Scientist: How does an antibody grip a helical surface that is largely hydrophobic, yet dotted with polar groups? That is the problem posed by this site on a plant SKP1-like protein.

The target: MDEKVKLRSADGEIFEVDADVAFSSLTIKNMIEDTGASTPVPVPNVNSKVLSKIIEYCNYHVEQERKAGNADEQTKSQLETESKRWDKDYINVDQAVLYDLILAANFLNIKGLLDLCCQTVAEIIKGKTPEQIRQYFHIKNDFTPEEEEEVRKENQWAFE

The starting Fv: VH: QVQLVQSGAEVKKPGASVKVSCKASGYSFTKLPINWVRQAPRQGLEWMGMIVPIYGQTRYAQKFKDRVTMTRDTSTSTVYMELSSLRSEDTAVYYCARGSLVLLIRGFDYWGQGTLVTVSS VL: DIVMTQTPLSLSVTPGQPASISCRSSESLDESDELRFLYWYLHKPGQPPQLLIYLTSVRASGVPDRFSGSGSGTDFTLKISRVEAEDVGVYYCMQSSLFTSTFGGGTKVEIK

Modelled complex:
Amino acid sequence: MDEKVKLRSADGEIFEVDADVAFSSLTIKNMIEDTGASTPVPVPNVNSKVLSKIIEYCNYHVEQERKAGNADEQTKSQLETESKRWDKDYINVDQAVLYDLILAANFLNIKGLLDLCCQTVAEIIKGKTPEQIRQYFHIKNDFTPEEEEEVRKENQWAFE
Amino acid sequence: QVQLVQSGAEVKKPGASVKVSCKASGYSFTKLPINWVRQAPRQGLEWMGMIVPIYGQTRYAQKFKDRVTMTRDTSTSTVYMELSSLRSEDTAVYYCARGSLVLLIRGFDYWGQGTLVTVSS
Amino acid sequence: DIVMTQTPLSLSVTPGQPASISCRSSESLDESDELRFLYWYLHKPGQPPQLLIYLTSVRASGVPDRFSGSGSGTDFTLKISRVEAEDVGVYYCMQSSLFTSTFGGGTKVEIK
């Protein structure tokens, strides 16, 4: 029985992860239990960029759970504080990435990540007026694919 | 210019199935969920379920989970709702409705025109 | 599934008078102190439902300021400060729990 599982993203990239990391996703766990993991487990429609980000979350939290195992309450409290700080940095992403994570985490049934995303949406809208909320989320008018690309390009050049 | 255009009215016998289509246009189809909501005569709105087109993932209301199937065809930007084992109580107008860009914020912002399904012997 | 209970079942209102519609959920809808996924729709005969209020209190684009929503926990309210003839229809609350949703039973608003 291999301790490692191979995952295949929508764009064909292979990710090798520990079995307990893969089992953070109930969707992937069910796939493995139904068909085994002798070949790479397909993760359809989740591209490698998004899947890599999800694996990062799962790896971190599985490692924190391993550290907490038989630890005393003081150490568990310290680990929890570290995890909250890490989560804050992890989810400090633009709206497009946040939305991709919400959709993929829902598909993969990763409750901790879904909860983090929901809390992040709550923080984003905190203290905003209705018009500011509409502007931040582009609610009045969804962008066309062309407009989405233009907005993305305009924001990307700002890092030069 | 977001539009959801549904297939036409249907008349069915008890025990049959119906498959209603909803064609989306004017936005990036794959990442926004499509919900299905019905209204029977003199009754309220009833959420049936939803599909996220990019993954084909579905969530169904408990009442319908054994009889409803939602699918999509990304090449035509179309979702489908199939309700099986029809009863007279399933006579209703069936709507598709789009979730917002962020699923949690705006609920259902655009609705299809509705499809009347009549189940009669 | 979360159950949404609306009261009253119907209202008959003189034009220009206020109306108030109550919605109660079977579980708390508090995601945080300021975030509740609670929505209000108006369904007029012959039209698809129309979003009025999202996130408990935020008016959708084009919705007059005579409509207001409020609430927390399990108790939510839609108020119409001055009912007009165009406000006739059936009002629904809806909760959304990430990827699932539940409607209330509806409140029919009529003009006397």

Colleague: Structures and binding effects alike are computed here, not measured. Numbering is sequential along each chain. Binder residues carry VH or VL, and the rest are the target's. The template is the best design so far.

Scientist: VH V102 rests against F137, while VL F37 has no steady contact. Is predicted binding diminished with VH V102G and VL F37S?

Colleague: No; it is greatly enhanced, and this becomes the template. The glycine backbone hydrogen-bonds to Y99, and VL L35 gains C118 and V121. Less bulk may let the loops settle, though neither replacement is isolated.

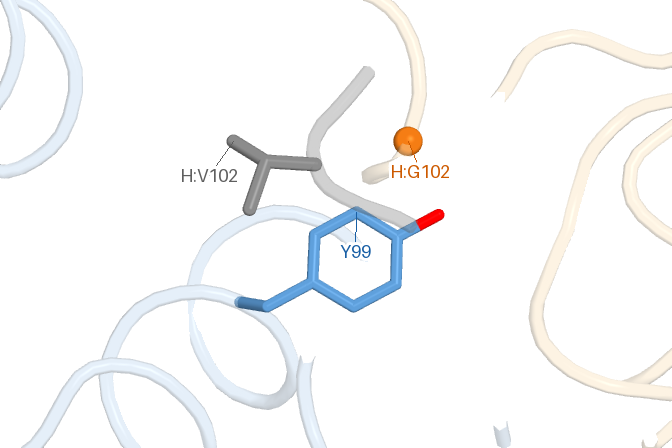
VH V102G near Y99, old binder overlaid on the new pose, with the old side chain gray, the new residue orange and the target blue. Dashes in these pictures mark polar contacts in a single prediction; the description keeps to bonds found in a majority of the models.

Scientist: VH R59 hydrogen-bonds to N106, and VL L98 touches L114 and C118. Do VH R59Y and VL L98W push affinity up or down?

Colleague: Down, by prediction. Tyrosine keeps the bond and tryptophan adds I102, so the contacts don't explain the loss.

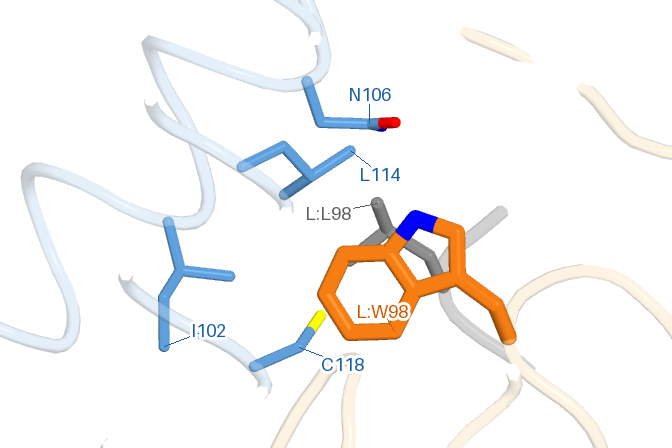
VL L98W with I102, N106, L114 and C118.

Scientist: VH L101 grazes Y99, and VH I105 lies against I125 and F137. If built, would a design with VH L101A and VH I105V beat the template?

Colleague: Probably not; they're predicted about even. Valine has no steady contact, but VH L103 gains Y99, perhaps compensating. The template stays.

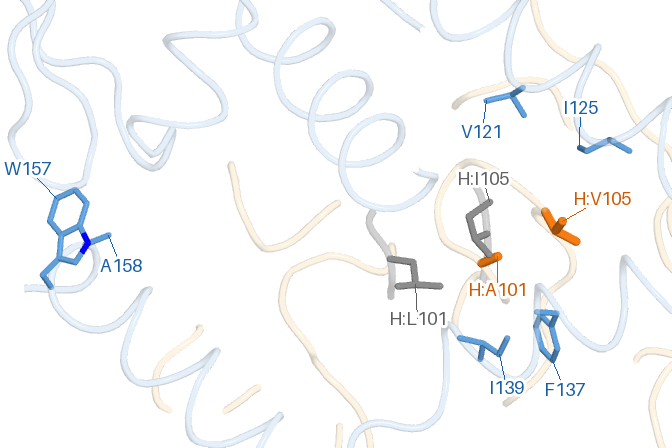
VH I105V and VH L101A with V121, I125, F137 and I139.

Scientist: VL L35 nestles against C118, V121 and A122, and VH R59 bonds to N106. Any binding penalty from VH R59P with VL L35R?

Colleague: Yes, a large predicted penalty. No reliable pose emerges, so I can only speculate that arginine brings charge into a hydrophobic patch, or that proline distorts the backbone.

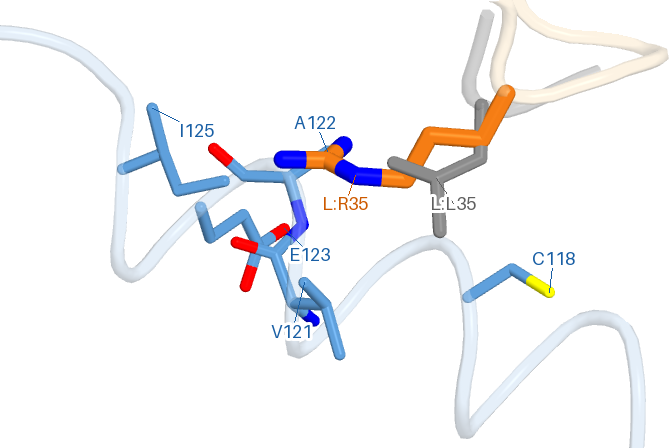
VL L35R, laid onto the earlier pose, with C118, V121, A122, E123 and I125.

Scientist: VL V58 touches P130 and R134. Weaker or stronger: VL V58W, with VH R59Y at the N106 contact?

Colleague: Much weaker, as modelled. The N106 bond survives, but tryptophan keeps only P130, VH V52 loses L103 and VH I105 loses F137. The bulky ring may displace the binder.

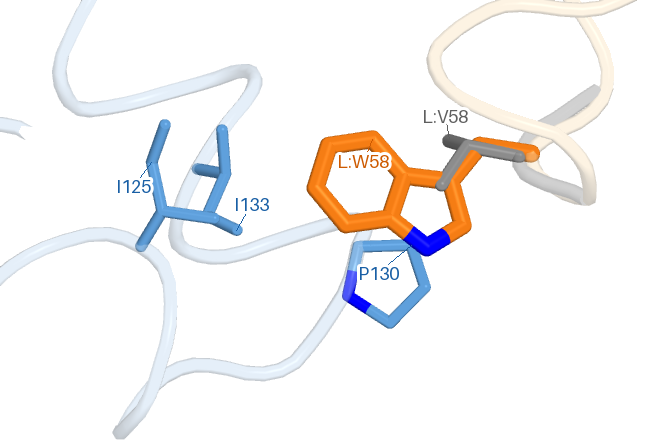
VL V58W with I125, P130 and I133, old binder overlaid on the new pose.

Scientist: VH L32 leans on Y99, and the VH I54 backbone bonds to N45. Is binding diminished with VH L32K and VH I54D?

Colleague: Yes, sharply, in the prediction. Neither new residue holds a contact, and VH Y55 loses A104. Charge probably suits at least one of these positions poorly.

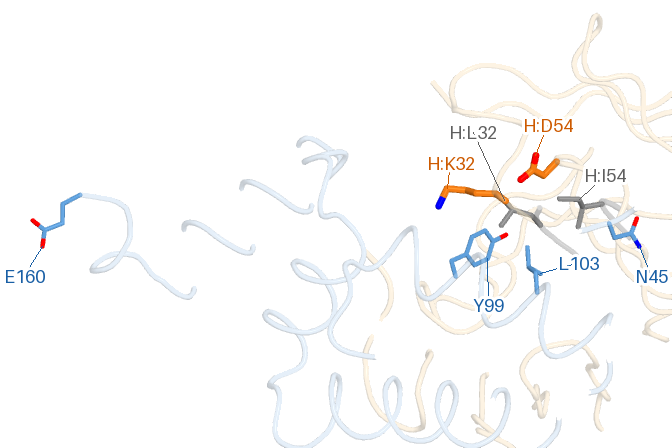
VH L32K and VH I54D with N45, Y99, L103 and E160.

Scientist: VH Y55 sits among N45, V46, L103, A104 and F107, while VL R59 brushes R134. I'd welcome your opinion on whether VH Y55F with VL R59H moves affinity up or down.

Colleague: Computed affinity goes down. Phenylalanine keeps the same neighbours, and the histidine backbone bonds to R134. The missing hydroxyl might matter, but the contacts offer no clear cause.

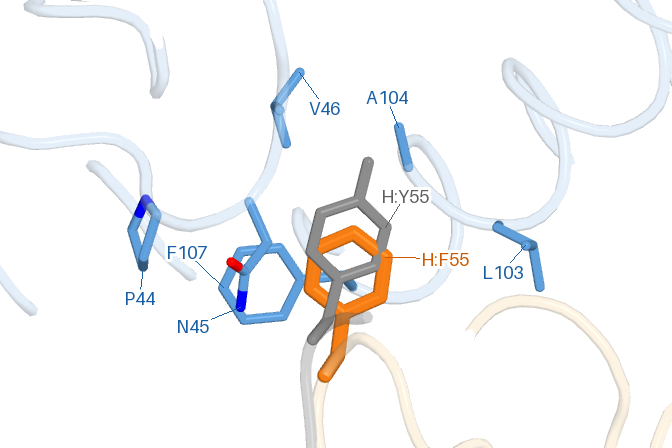
VH Y55F with P44, N45, V46, L103, A104 and F107.

Scientist: VH R106 touches I139, and VH R59 has its N106 bond. Would VH R59W with VH R106K outdo the template?

Colleague: Probably not; it is expected to fall short. Tryptophan meets N106 without the hydrogen bond, and lysine has no steady partner. Either loss could be responsible.

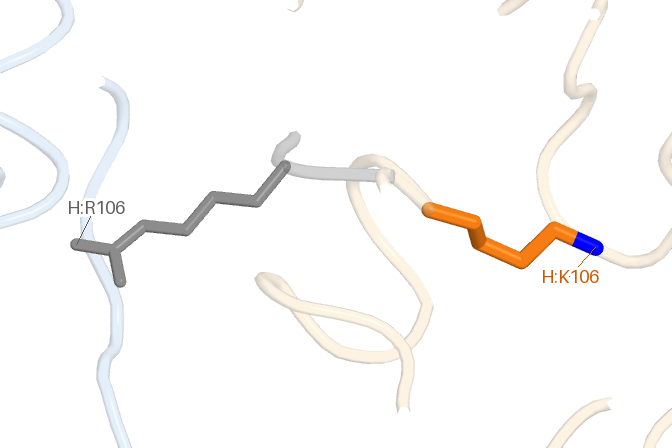
VH R106K, old binder overlaid on the new pose, with no target residue near enough to draw.

Scientist: VH S28 has no stable contact, while VH Y55 occupies its niche by L103 and F107. Any penalty from VH S28F and VH Y55W?

Colleague: Yes, a heavy one is predicted. Tryptophan retains the niche's contacts, and phenylalanine reaches N141 and F143 in a shifted pose. The cause is unclear, but added contacts evidently needn't improve a design.

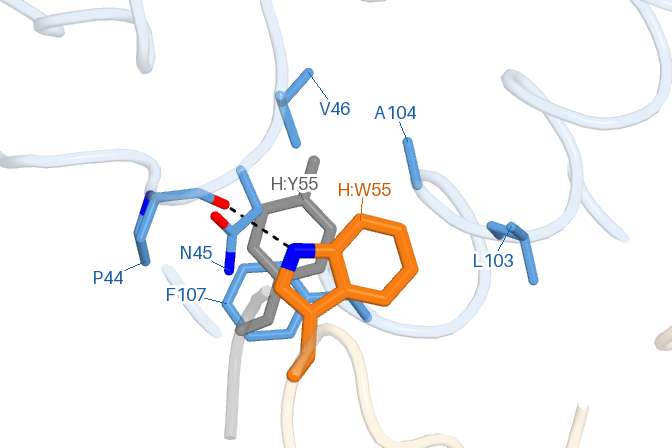
VH Y55W with P44, N45, V46, L103, A104 and F107.

Scientist: VH V52 touches L103, and VH S28 remains unengaged. Weaker or stronger: VH S28T with VH V52I?

Colleague: Stronger, by prediction, and both enter the template. Threonine stays free and isoleucine keeps L103. VH L103 and VH R106 gain Y99, while VL L98 loses L114 and C118. The small additions may seat CDR-H3 better.

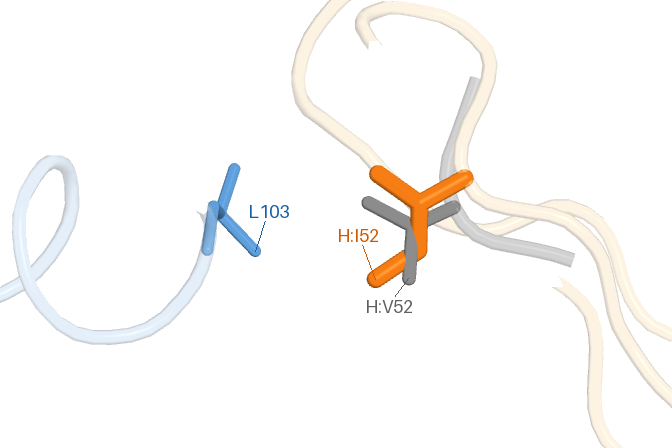
VH V52I beside the target's L103.

Scientist: VH R106 now hydrogen-bonds to Y99, and VH G99 has no steady partner. Do VH G99T and VH R106I diminish binding?

Colleague: No; modelled binding is enhanced, and both are carried forward. Threonine makes no lasting contact, isoleucine meets F137, and VH L103 gains L98, V121 and F137 as VH L104 gives up the latter two. A more hydrophobic loop plausibly suits this surface.

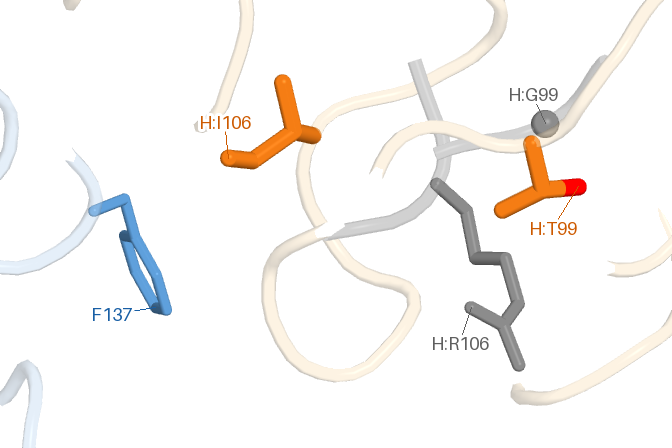
VH R106I and VH G99T with F137, old binder overlaid on the new pose.

Scientist: Neither VL S37 nor VL T56 steadily touches the target. Do VL S37F and VL T56I send predicted affinity up or down?

Colleague: Neither direction, it seems, so the template stands. The restored phenylalanine reaches I125, and isoleucine stays free. VL L98 loses L114 and VL F99 loses L103, possibly cancelling the gains.

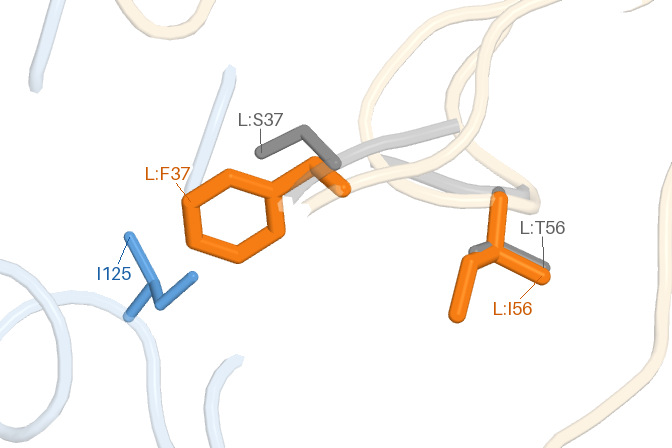
VL S37F and VL T56I with I125.

Scientist: VH I54 bonds to N45 through its backbone, and VH I106 rests on F137. Assuming it were built, would a design with VH I54H and VH I106M beat the template?

Colleague: Probably not; they're computed to be level, so neither replacement is kept. Histidine bonds to the N45 backbone and touches W157, while methionine adds I139. VH K31 loses its salt bridge to D100, which may offset that.

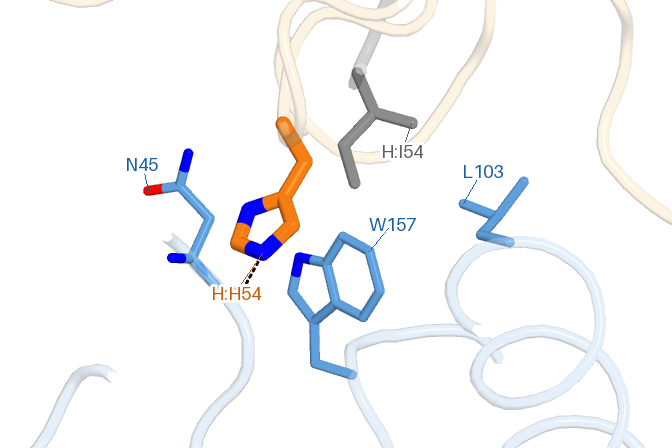
VH I54H with N45, L103 and W157.

Scientist: VH G102 skims Q95 and F137, and VH I106 still contacts F137. Any penalty from reverting them with VH G102V and VH I106R?

Colleague: Yes, a large predicted one. Valine only grazes F137, arginine finds no steady partner, and VH I105 loses V121 and I125. Together they seem to disturb the loop's fit.

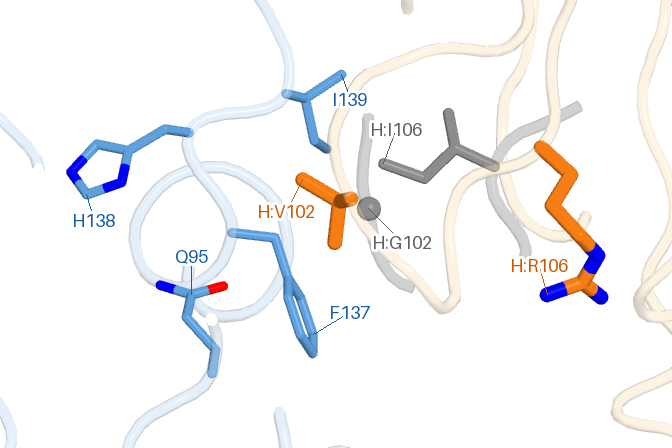
VH G102V and VH I106R with Q95, F137, H138 and I139.

Scientist: Which design is best overall?

Colleague: The one combining VH S28T, VH V52I, VH G99T, VH V102G, VH R106I and VL F37S. It has a confidently modelled interface and is predicted to bind far better than the start.

Its sequence: VH: QVQLVQSGAEVKKPGASVKVSCKASGYTFTKLPINWVRQAPRQGLEWMGMIIPIYGQTRYAQKFKDRVTMTRDTSTSTVYMELSSLRSEDTAVYYCARTSLGLLIIGFDYWGQGTLVTVSS VL: DIVMTQTPLSLSVTPGQPASISCRSSESLDESDELRSLYWYLHKPGQPPQLLIYLTSVRASGVPDRFSGSGSGTDFTLKISRVEAEDVGVYYCMQSSLFTSTFGGGTKVEIK

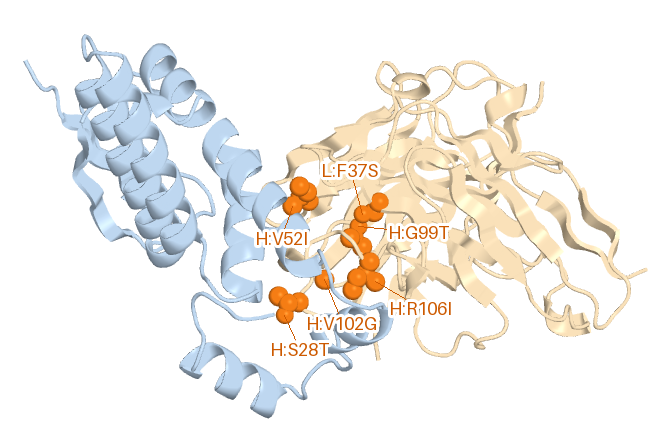
The final complex, target pale blue and binder pale orange, with side chains that differ from the start as orange spheres.

Scientist: So what does this target want from a binder?

Colleague: The predictions favor aliphatic side chains against its hydrophobic helices. VH L103, VH L104, VH I105 and VH I106 together cover Y99, V121, I125 and F137, preceded by glycine at VH 102. VL L35 and VL L98 meet around C118, VH I52 touches L103, and compact VL V58 sits on P130.

They also favor aromatics at VH Y55, beside F107, and VL F99, beside N106. Polar partners complete the site: VH K31 for D100, VH R59 for N106 and the VH I54 backbone for N45.

Replacements come in pairs here, so individual blame is tentative. Still, the predictions discourage charge at VL 35, VH 32 or VH 54, tryptophan at VL 58 or VL 98, replacing VH Y55 or VH R59, and restoring VH V102 together with VH R106.